# Mutating a nanobody against the ribonuclease P protein component

The target was the ribonuclease P protein component from Pseudomonadota, and the binder was a 118-residue nanobody. All structures were computed, and every outcome rests on scoring those models, with nothing measured.

Target sequence: MPLATLKTRAEFLRVRGGSRSSSAGFTLECKPRPVSASTSAGRDGDVESSTAGRSAGPPRFGFTVTKKLGGAVRRNRIRRRLKAVVLVLAETHARRGYDYVLIARPAAFDQPFAALKNDLADAFHRVHHPRRAKRPPP

Starting nanobody: EVQLVESGGGLVQAGGSLRLSCAASGSTSDIKDRRWYRQAPGKQRELVASISSFGNIYYVDSVKGRFTISRDNAENTLYLQMNSLKPEDTAVYYCWDLADNYYDPEYWGQGTQVTVSS

Computed backbone of the complex, before any changes:
């Protein structure tokens, strides 16, 4: 049941520049983890397609809740709420082999949980189904 | 830049109906999340209803069954149909949009007053 998490500043920074989608309570960013030669090319003997998913590893999540969002009690509530909504949706919406960062926004503190959940479901969809080639400006 | 203009507010007796509109103009192609908020005197602004680009809809419990959020993407207009209005619905109603780009800007309308008399 525990959520796999990003642990280091370098892991968080690597996700920067990936796919992103903002919502009132958070911004979701994601990036695939780098594929090493041993991860992709070294699966000799494995015939299970699910083995590729296991080699990529579970989705991992980072939570950025900056001090500008308030004091420690407020930030801890925001972090708990974002972790809770991720736990509800990760199995069905997150992809193996991906790292995700949720960057908290002020509405995370008291936005109704159902609204946070709808927002995160939409955000997962957006980061994994980017719009077809963006329409050029008219 | 996106500009939001609300309309349709006014004074109505309890039990009555109003339909709010929010016209969006400017670079609207990036808008992905649209909402109605309200703020009663002396209270914090609260989320009333939202609709995402995927059609997911949220209502605060106090308005479920009475209010309906909808949109017309061709006209870039967001609506809130408010039926069975109650005095506690009295507030300034605000339209809110969130763009999906690198800057993720939020846009607010100026607000439209809804007053429900008993």
């Amino acid at each position: 049941m525990p959520l796999a998490t990003l642990k280091t500043r370098a892991e968080f920074l690597r996700v920067r520049g990936g796919s992103r989608s903002s919502s009132a309570g958070f911004t979701l960013e994601c990036k695939p983890r780098p594929v090493s030669a041993s991860t992709s090319a070294g699966r000799d003997g494995d015939v299970e397609s699910s083995t590729a998913g296991r080699s990529a590893g579970p989705p991992r999540f980072g939570f950025t809740v900056t001090k500008k969002l308030g004091g420690a009690v407020r930030r801890n509530r925001i972090r708990r709420r974002l972790k809770a909504v991720v736990l509800v949706l990760a199995e069905t919406h997150a992809r193996r082999g991906y790292d995700y960062v949720l960057i908290a926004r002020p509405a995370a503190f008291d936005q109704p949980f159902a609204a946070l959940k709808n927002d995160l479901a939409d955000a997962f969809h957006r980061v994994h189904h980017p719009r077809r080639a963006k329409r050029p400006p008219p | 830049e996106v500009q939001l203009v609300e309309s349709g507010g006014g004074l109505v007796q309890a039990g009555g109906s109003l339909r709010l509109s929010c016209a969006a103009s400017g670079s609207t192609s990036d808008i992905k999340d649209r909402r109605w908020y309200r703020q009663a005197p002396g209270k914090q602004r609260e989320l009333v209803a939202s609709i995402s680009s995927f059609g997911n809809i949220y209502y605060v419990d106090s308005v479920k069954g009475r209010f309906t959020i909808s949109r017309d993407n061709a006209e870039n207009t967001l609506y809130l149909q408010m039926n069975s209005l109650k005095p506690e619905d009295t507030a300034v109603y605000y339209c809110w949009d969130l763009a999906d780009n690198y800057y993720d800007p939020e846009y607010w309308g100026q607000g439209t007053q809804v007053t429900v008399s008993s």

Numbering is sequential along each chain and follows no antibody scheme. The starting design laid CDR1 and CDR2 against a target helix carrying Asp119, Asp122, His125 and Arg126. CDR3 covered the target strand from Arg20 to Ser23 and reached Ala24 and Arg105 in loops. Each round was built on and compared with the reference, the best design up to that point.

## Round 1

Three binder mutations, Lys32 to Leu and Asp33 to Tyr in CDR1 and Asn56 to Thr in CDR2, improved the modelled interface. Asp33 had sat near the like-charged target Asp119, whereas Tyr33 packed against Ser23, Asp119 and Arg126 and hydrogen-bonded to Arg126 and the Asp119 backbone. Leu32 lost contact with target Ser22 but stayed on Arg126. Thr56 kept the hydrogen bond to target Asp122 and added packing on Asn118. Relief of charge repulsion may have helped, though no mutation was isolated. This became the reference.

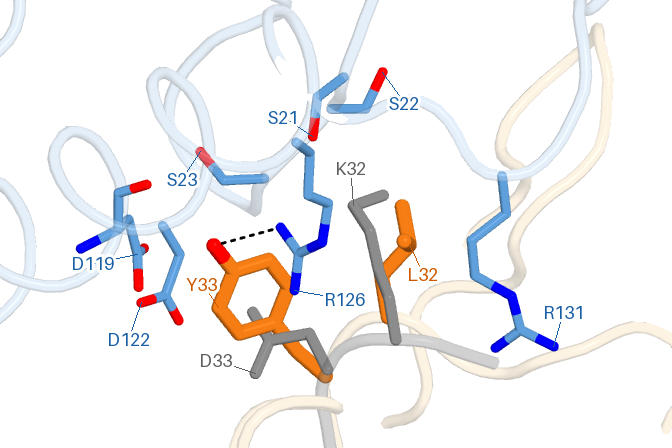
Lys32 to Leu and Asp33 to Tyr near Ser22, Asp119 and Arg126, with old side chains gray, new ones orange and target residues blue. The close-ups each come from a single predicted structure, whose polar contacts are dashed; the discussion ignores those that don't recur across predictions.

## Round 2

Changing binder Leu32 to Ile made predicted binding much weaker. Leu32 had packed on target Arg126 and hydrogen-bonded to it through its own backbone; the variant could not be placed reliably. Isoleucine branches closer to the backbone, which may have fitted poorly among these neighbours.

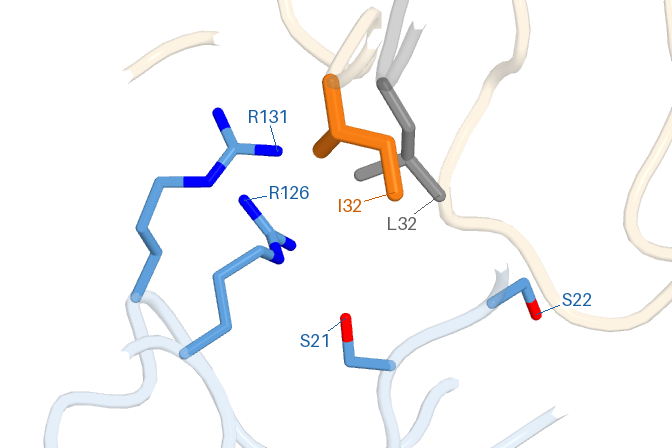
Leu32 to Ile near target Ser22 and Arg126.

## Round 3

With binder Leu32 to Lys and, in CDR2, Ser53 to Asp, predicted binding was about the same. Lys32 regained a hydrogen bond to the target Ser22 backbone, and Asp53 replaced serine's hydrogen bond to Arg126 with a salt bridge. Binder Tyr33 lost its hold on Arg126, perhaps cancelling the gains. Neither mutation was kept.

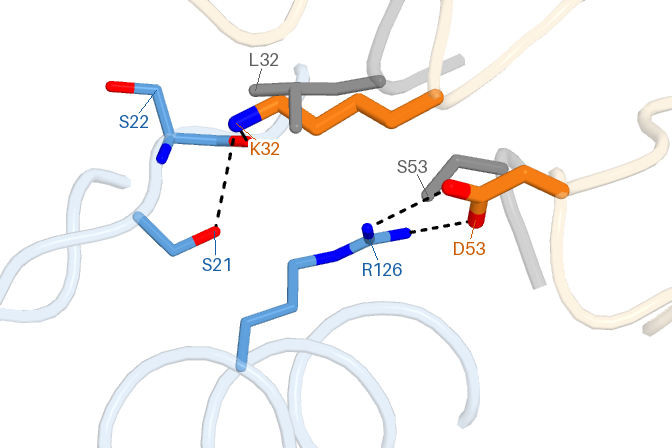
Leu32 to Lys and Ser53 to Asp near target Ser22 and Arg126.

## Round 4

The modelled interface deteriorated sharply when binder Ser53 was changed to Tyr. Serine had hydrogen-bonded to target Arg126, and no dependable pose emerged with tyrosine. The ring was probably too bulky for this position.

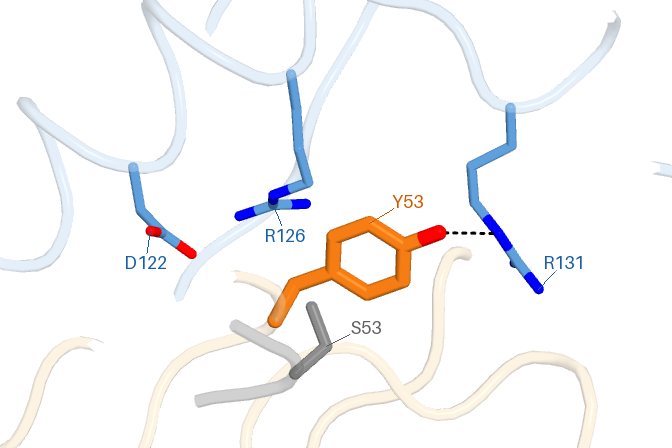
Ser53 to Tyr near target Asp122, Arg126 and Arg131.

## Round 5

Binder Tyr33 to His gave weaker predicted binding. Histidine still packed on target Ser23 and hydrogen-bonded to the Ser22 backbone, but let go of Asp119 and Arg126. The smaller ring apparently could not span strand and helix, and a new salt bridge from binder Asp100 to Arg126 did not compensate.

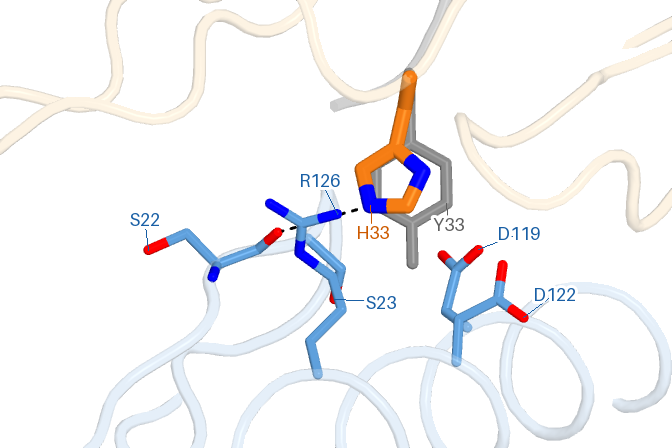
Tyr33 to His near target Ser22, Ser23, Asp119 and Arg126.

## Round 6

Lengthening binder Asp30 to Glu in CDR1 improved the modelled interface. Aspartate had only grazed target Arg131, while glutamate packed against it and formed a salt bridge. The extra methylene probably brought the charge within reach. Glu30 entered the reference.

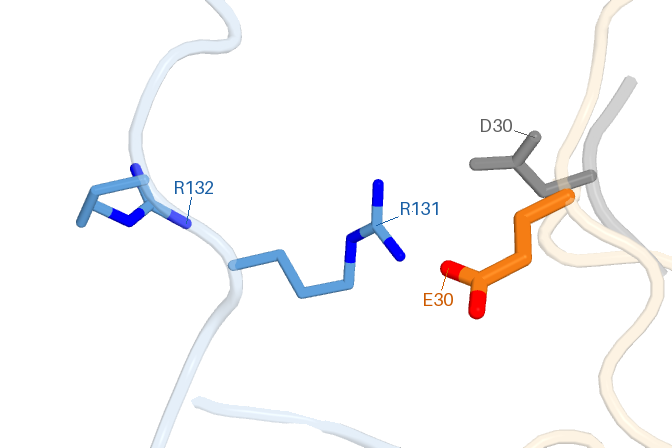
Asp30 to Glu near target Arg131 and Arg132.

## Round 7

Binder Leu32 to Gln, Ile57 to Gly in CDR2 and Pro105 to Tyr in CDR3 together left predicted binding far weaker. Leu32 had rested on target Arg126, while Ile57 and Pro105 had merely brushed target Asn118 and Arg105, respectively. The variant's placement was uncertain, and no single mutation could be blamed.

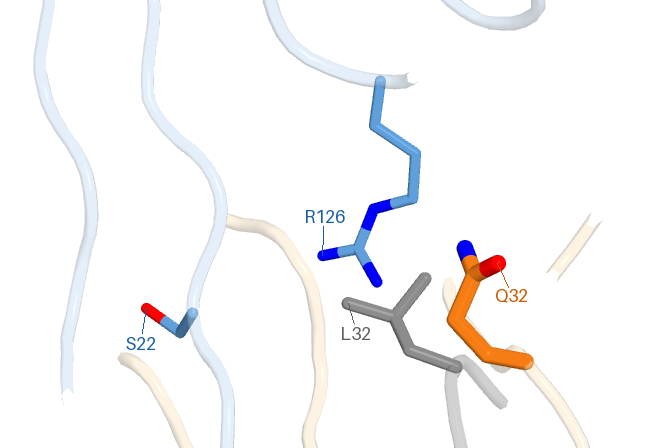
Leu32 to Gln near target Ser22 and Arg126.

## Round 8

Combining binder Leu32 to Ile, Tyr33 to Asn and Ser53 to Asp left the modelled interface essentially level. Ile32 packed on target Arg126 and Asp53 formed a salt bridge with it, while Asn33 lost tyrosine's contacts and scarcely reached Asp119. Binder Asp104 gained bonds to target Arg20 and Ser22, but Glu30 lost its salt bridge. Isoleucine's cost in round 2 thus seemed to depend on context. The reference stood.

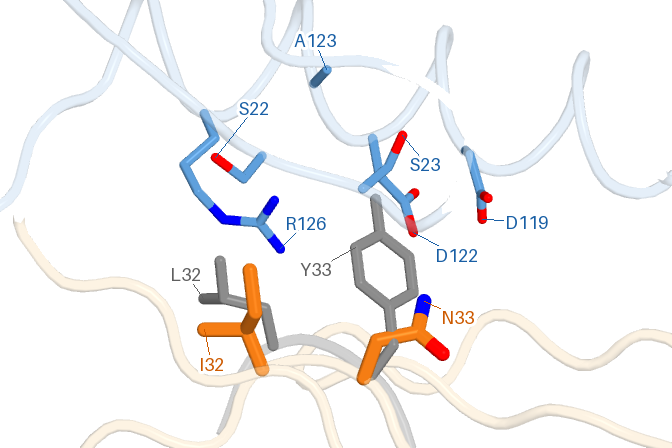
Tyr33 to Asn and Leu32 to Ile near target Ser23, Asp119 and Arg126.

## Round 9

Predicted binding was much weaker after binder Leu98 to Asn in CDR3. Leucine had packed against target Ser22 and Ser23, and the variant found no convincing pose. A shorter, polar amide presumably covered this strand less well.

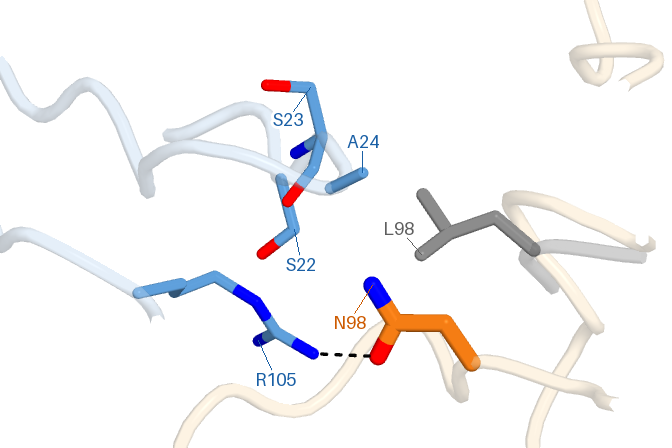
Leu98 to Asn near target Ser22, Ser23 and Ala24.

## Round 10

Shortening binder Glu106 to Asp in CDR3 made little difference to predicted binding. The salt bridge and packing with target Arg105 disappeared, while binder Asp104 gained contacts with Ser22. The bridge was either dispensable or offset, and Glu106 stayed.

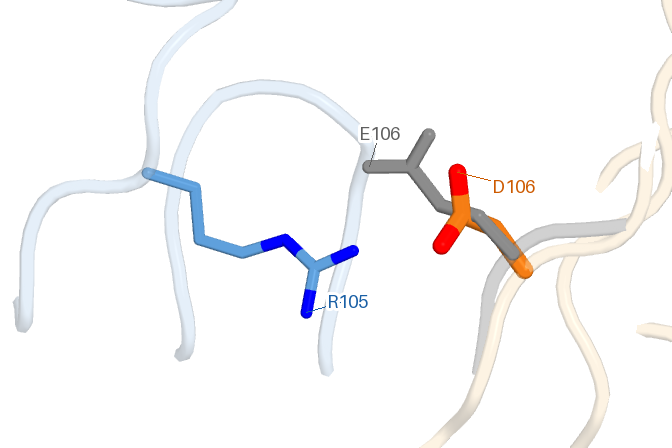
Glu106 to Asp beside target Arg105.

## Round 11

On mutating binder Leu32 to Met, Tyr33 to His and Glu106 to Leu, the modelled interface deteriorated severely. The original residues had engaged target Ser23, Asp119, Arg126 and Arg105; the variant yielded no trustworthy arrangement. His33 had already been unfavourable alone, but its share here was unknown.

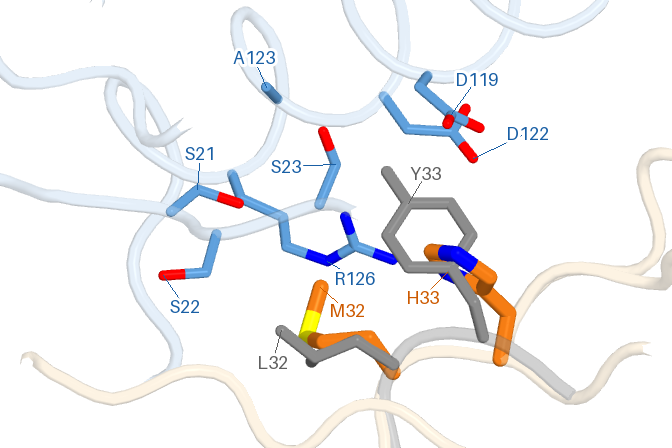
Tyr33 to His and Leu32 to Met, laid onto the reference pose near target Ser23, Asp119 and Arg126.

## Round 12

Binder Phe54 to Leu in CDR2 produced stronger predicted binding. Leucine kept the packing on target Asp122 and His125 but no longer touched Arg126. In CDR3, binder Asp104 gained bonds to target Arg20 and Ser22, and the Asn101 backbone bonded to Lys134. The smaller side chain may have let the nanobody settle differently, since local contacts alone did not explain the gain. Leu54 was carried forward.

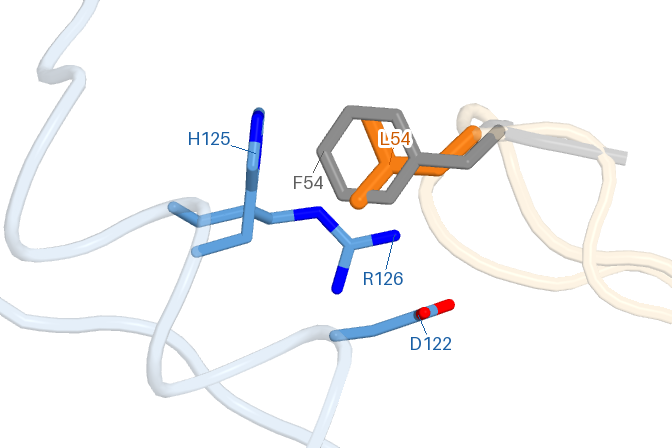
Phe54 to Leu near target Asp122, His125 and Arg126.

## Round 13

Replacing binder Arg35 with His in CDR1 made predicted binding far weaker. Arginine had formed a hydrogen bond with target Gln111 and a salt bridge with Asp119. The variant could not be positioned with confidence, plausibly because histidine is shorter and mostly uncharged.

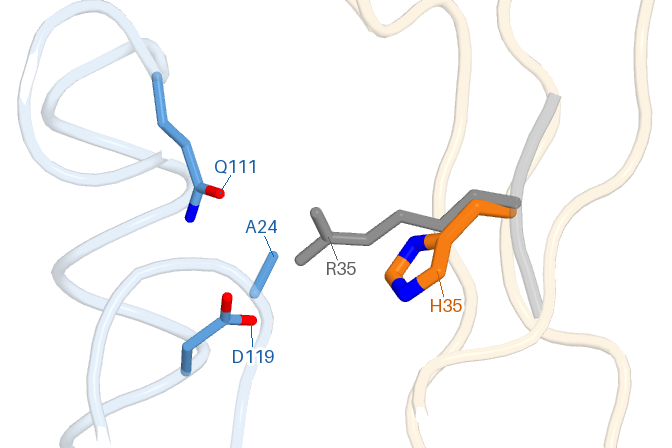
Arg35 to His, laid onto the reference pose near target Gln111 and Asp119.

## Round 14

With binder Ser52 to Ala in CDR2, the modelled interface deteriorated. Serine had hydrogen-bonded to target Asp122, whereas alanine made only marginal contact with Asp122 and Arg126. The missing hydroxyl was the likely cause.

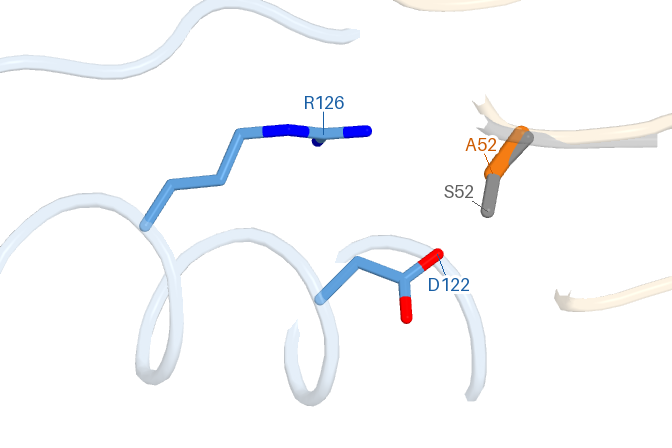
Ser52 to Ala near target Asp122 and Arg126.

## Round 15

Binder Asp100 to Gln in CDR3 left predicted binding roughly unchanged. Salt bridges to target Arg131 and Lys134 gave way to a glancing contact with Ala133, and binder Glu30 and Asp104 also lost bridges to this region. The Asp104 backbone gained a bond to target Arg105, but the contacts did not clearly explain the tolerance. Asp100 remained.

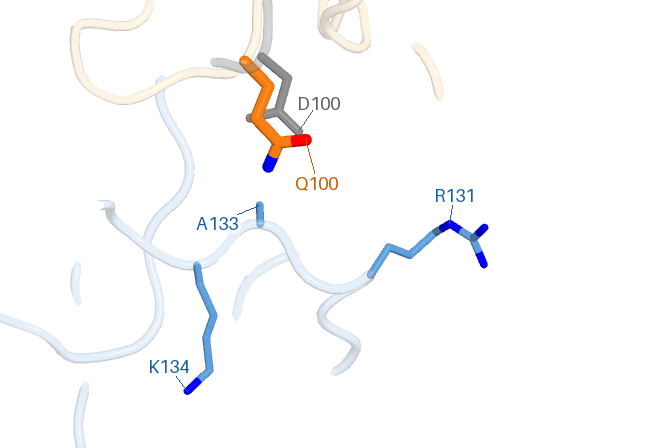
Asp100 to Gln near target Arg131, Ala133 and Lys134.

## Round 16

Pairing binder Ser53 to Asp with Asp104 to Gly in CDR3 improved the modelled interface. Asp53 exchanged serine's hydrogen bond for salt bridges with target Arg126 and Arg131. Gly104 gave up contacts with target Arg20, Ser22 and Lys134 but hydrogen-bonded to Arg105 through its backbone, and binder Tyr102 packed on Arg20. Charge pairing and loop flexibility may both have contributed, as neither mutation was tested alone. Both joined the reference.

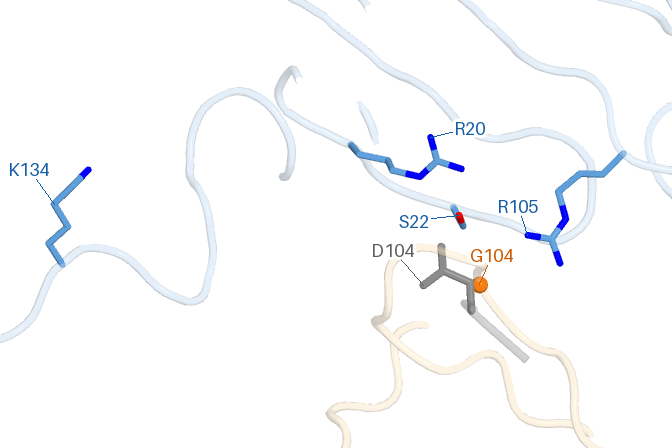
Asp104 to Gly near target Arg20, Ser22, Arg105 and Lys134.

## Round 17

Predicted binding was weaker with binder Tyr33 to Asn. Asparagine hydrogen-bonded to target Asp119 but lost the ring's packing and the bond to Arg126. Its tolerance in round 8 may have depended on the different surrounding residues. Tyr33 was retained.

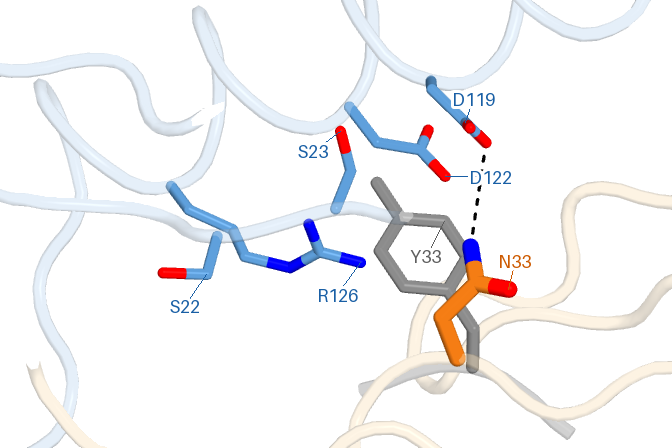
Tyr33 to Asn near target Ser23, Asp119 and Arg126.

## The best design

The round 16 design was best overall, with a confidently modelled interface and far stronger predicted binding than the start. It carried Glu30, Leu32, Tyr33, Asp53, Leu54, Thr56 and Gly104.

Final nanobody: EVQLVESGGGLVQAGGSLRLSCAASGSTSEILYRRWYRQAPGKQRELVASISDLGTIYYVDSVKGRFTISRDNAENTLYLQMNSLKPEDTAVYYCWDLADNYYGPEYWGQGTQVTVSS

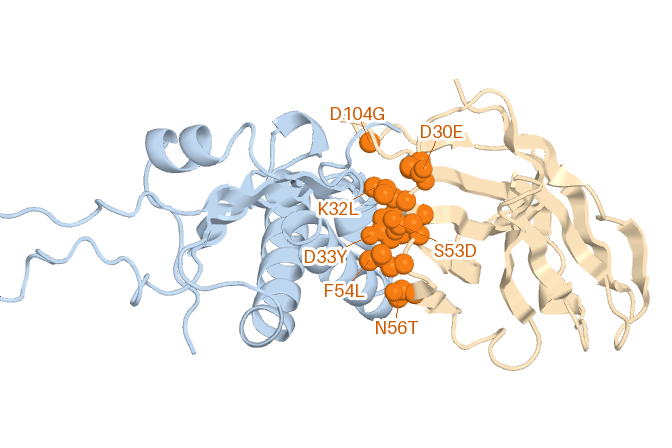
The whole final complex, with the target pale blue, the binder pale orange and side chains that differ from the start as orange spheres.

## What the target wants from a binder

The predictions favour a binder that matches the mixed charges of the target helix while covering the neighbouring strand. On the acidic side, they favour binder Arg35 against target Asp119 and a small hydroxyl at binder position 52 against Asp122. On the basic side, they favour Glu30 reaching target Arg131. Asp53 also suited Arg126 and Arg131, although it brought a gain only alongside Gly104.

For packing, the models prefer binder Tyr33 spanning target Ser23, Asp119 and Arg126, Leu32 on Arg126, Leu54 on Asp122 and His125, and Leu98 on Ser22 and Ser23. Salt bridges from binder positions 100, 104 and 106 appeared less important. The predictions argue against a bulky ring at binder position 53, smaller residues at 33 or 35, loss of the hydroxyl at 52, a short polar residue at 98, and isoleucine at 32 as a lone change.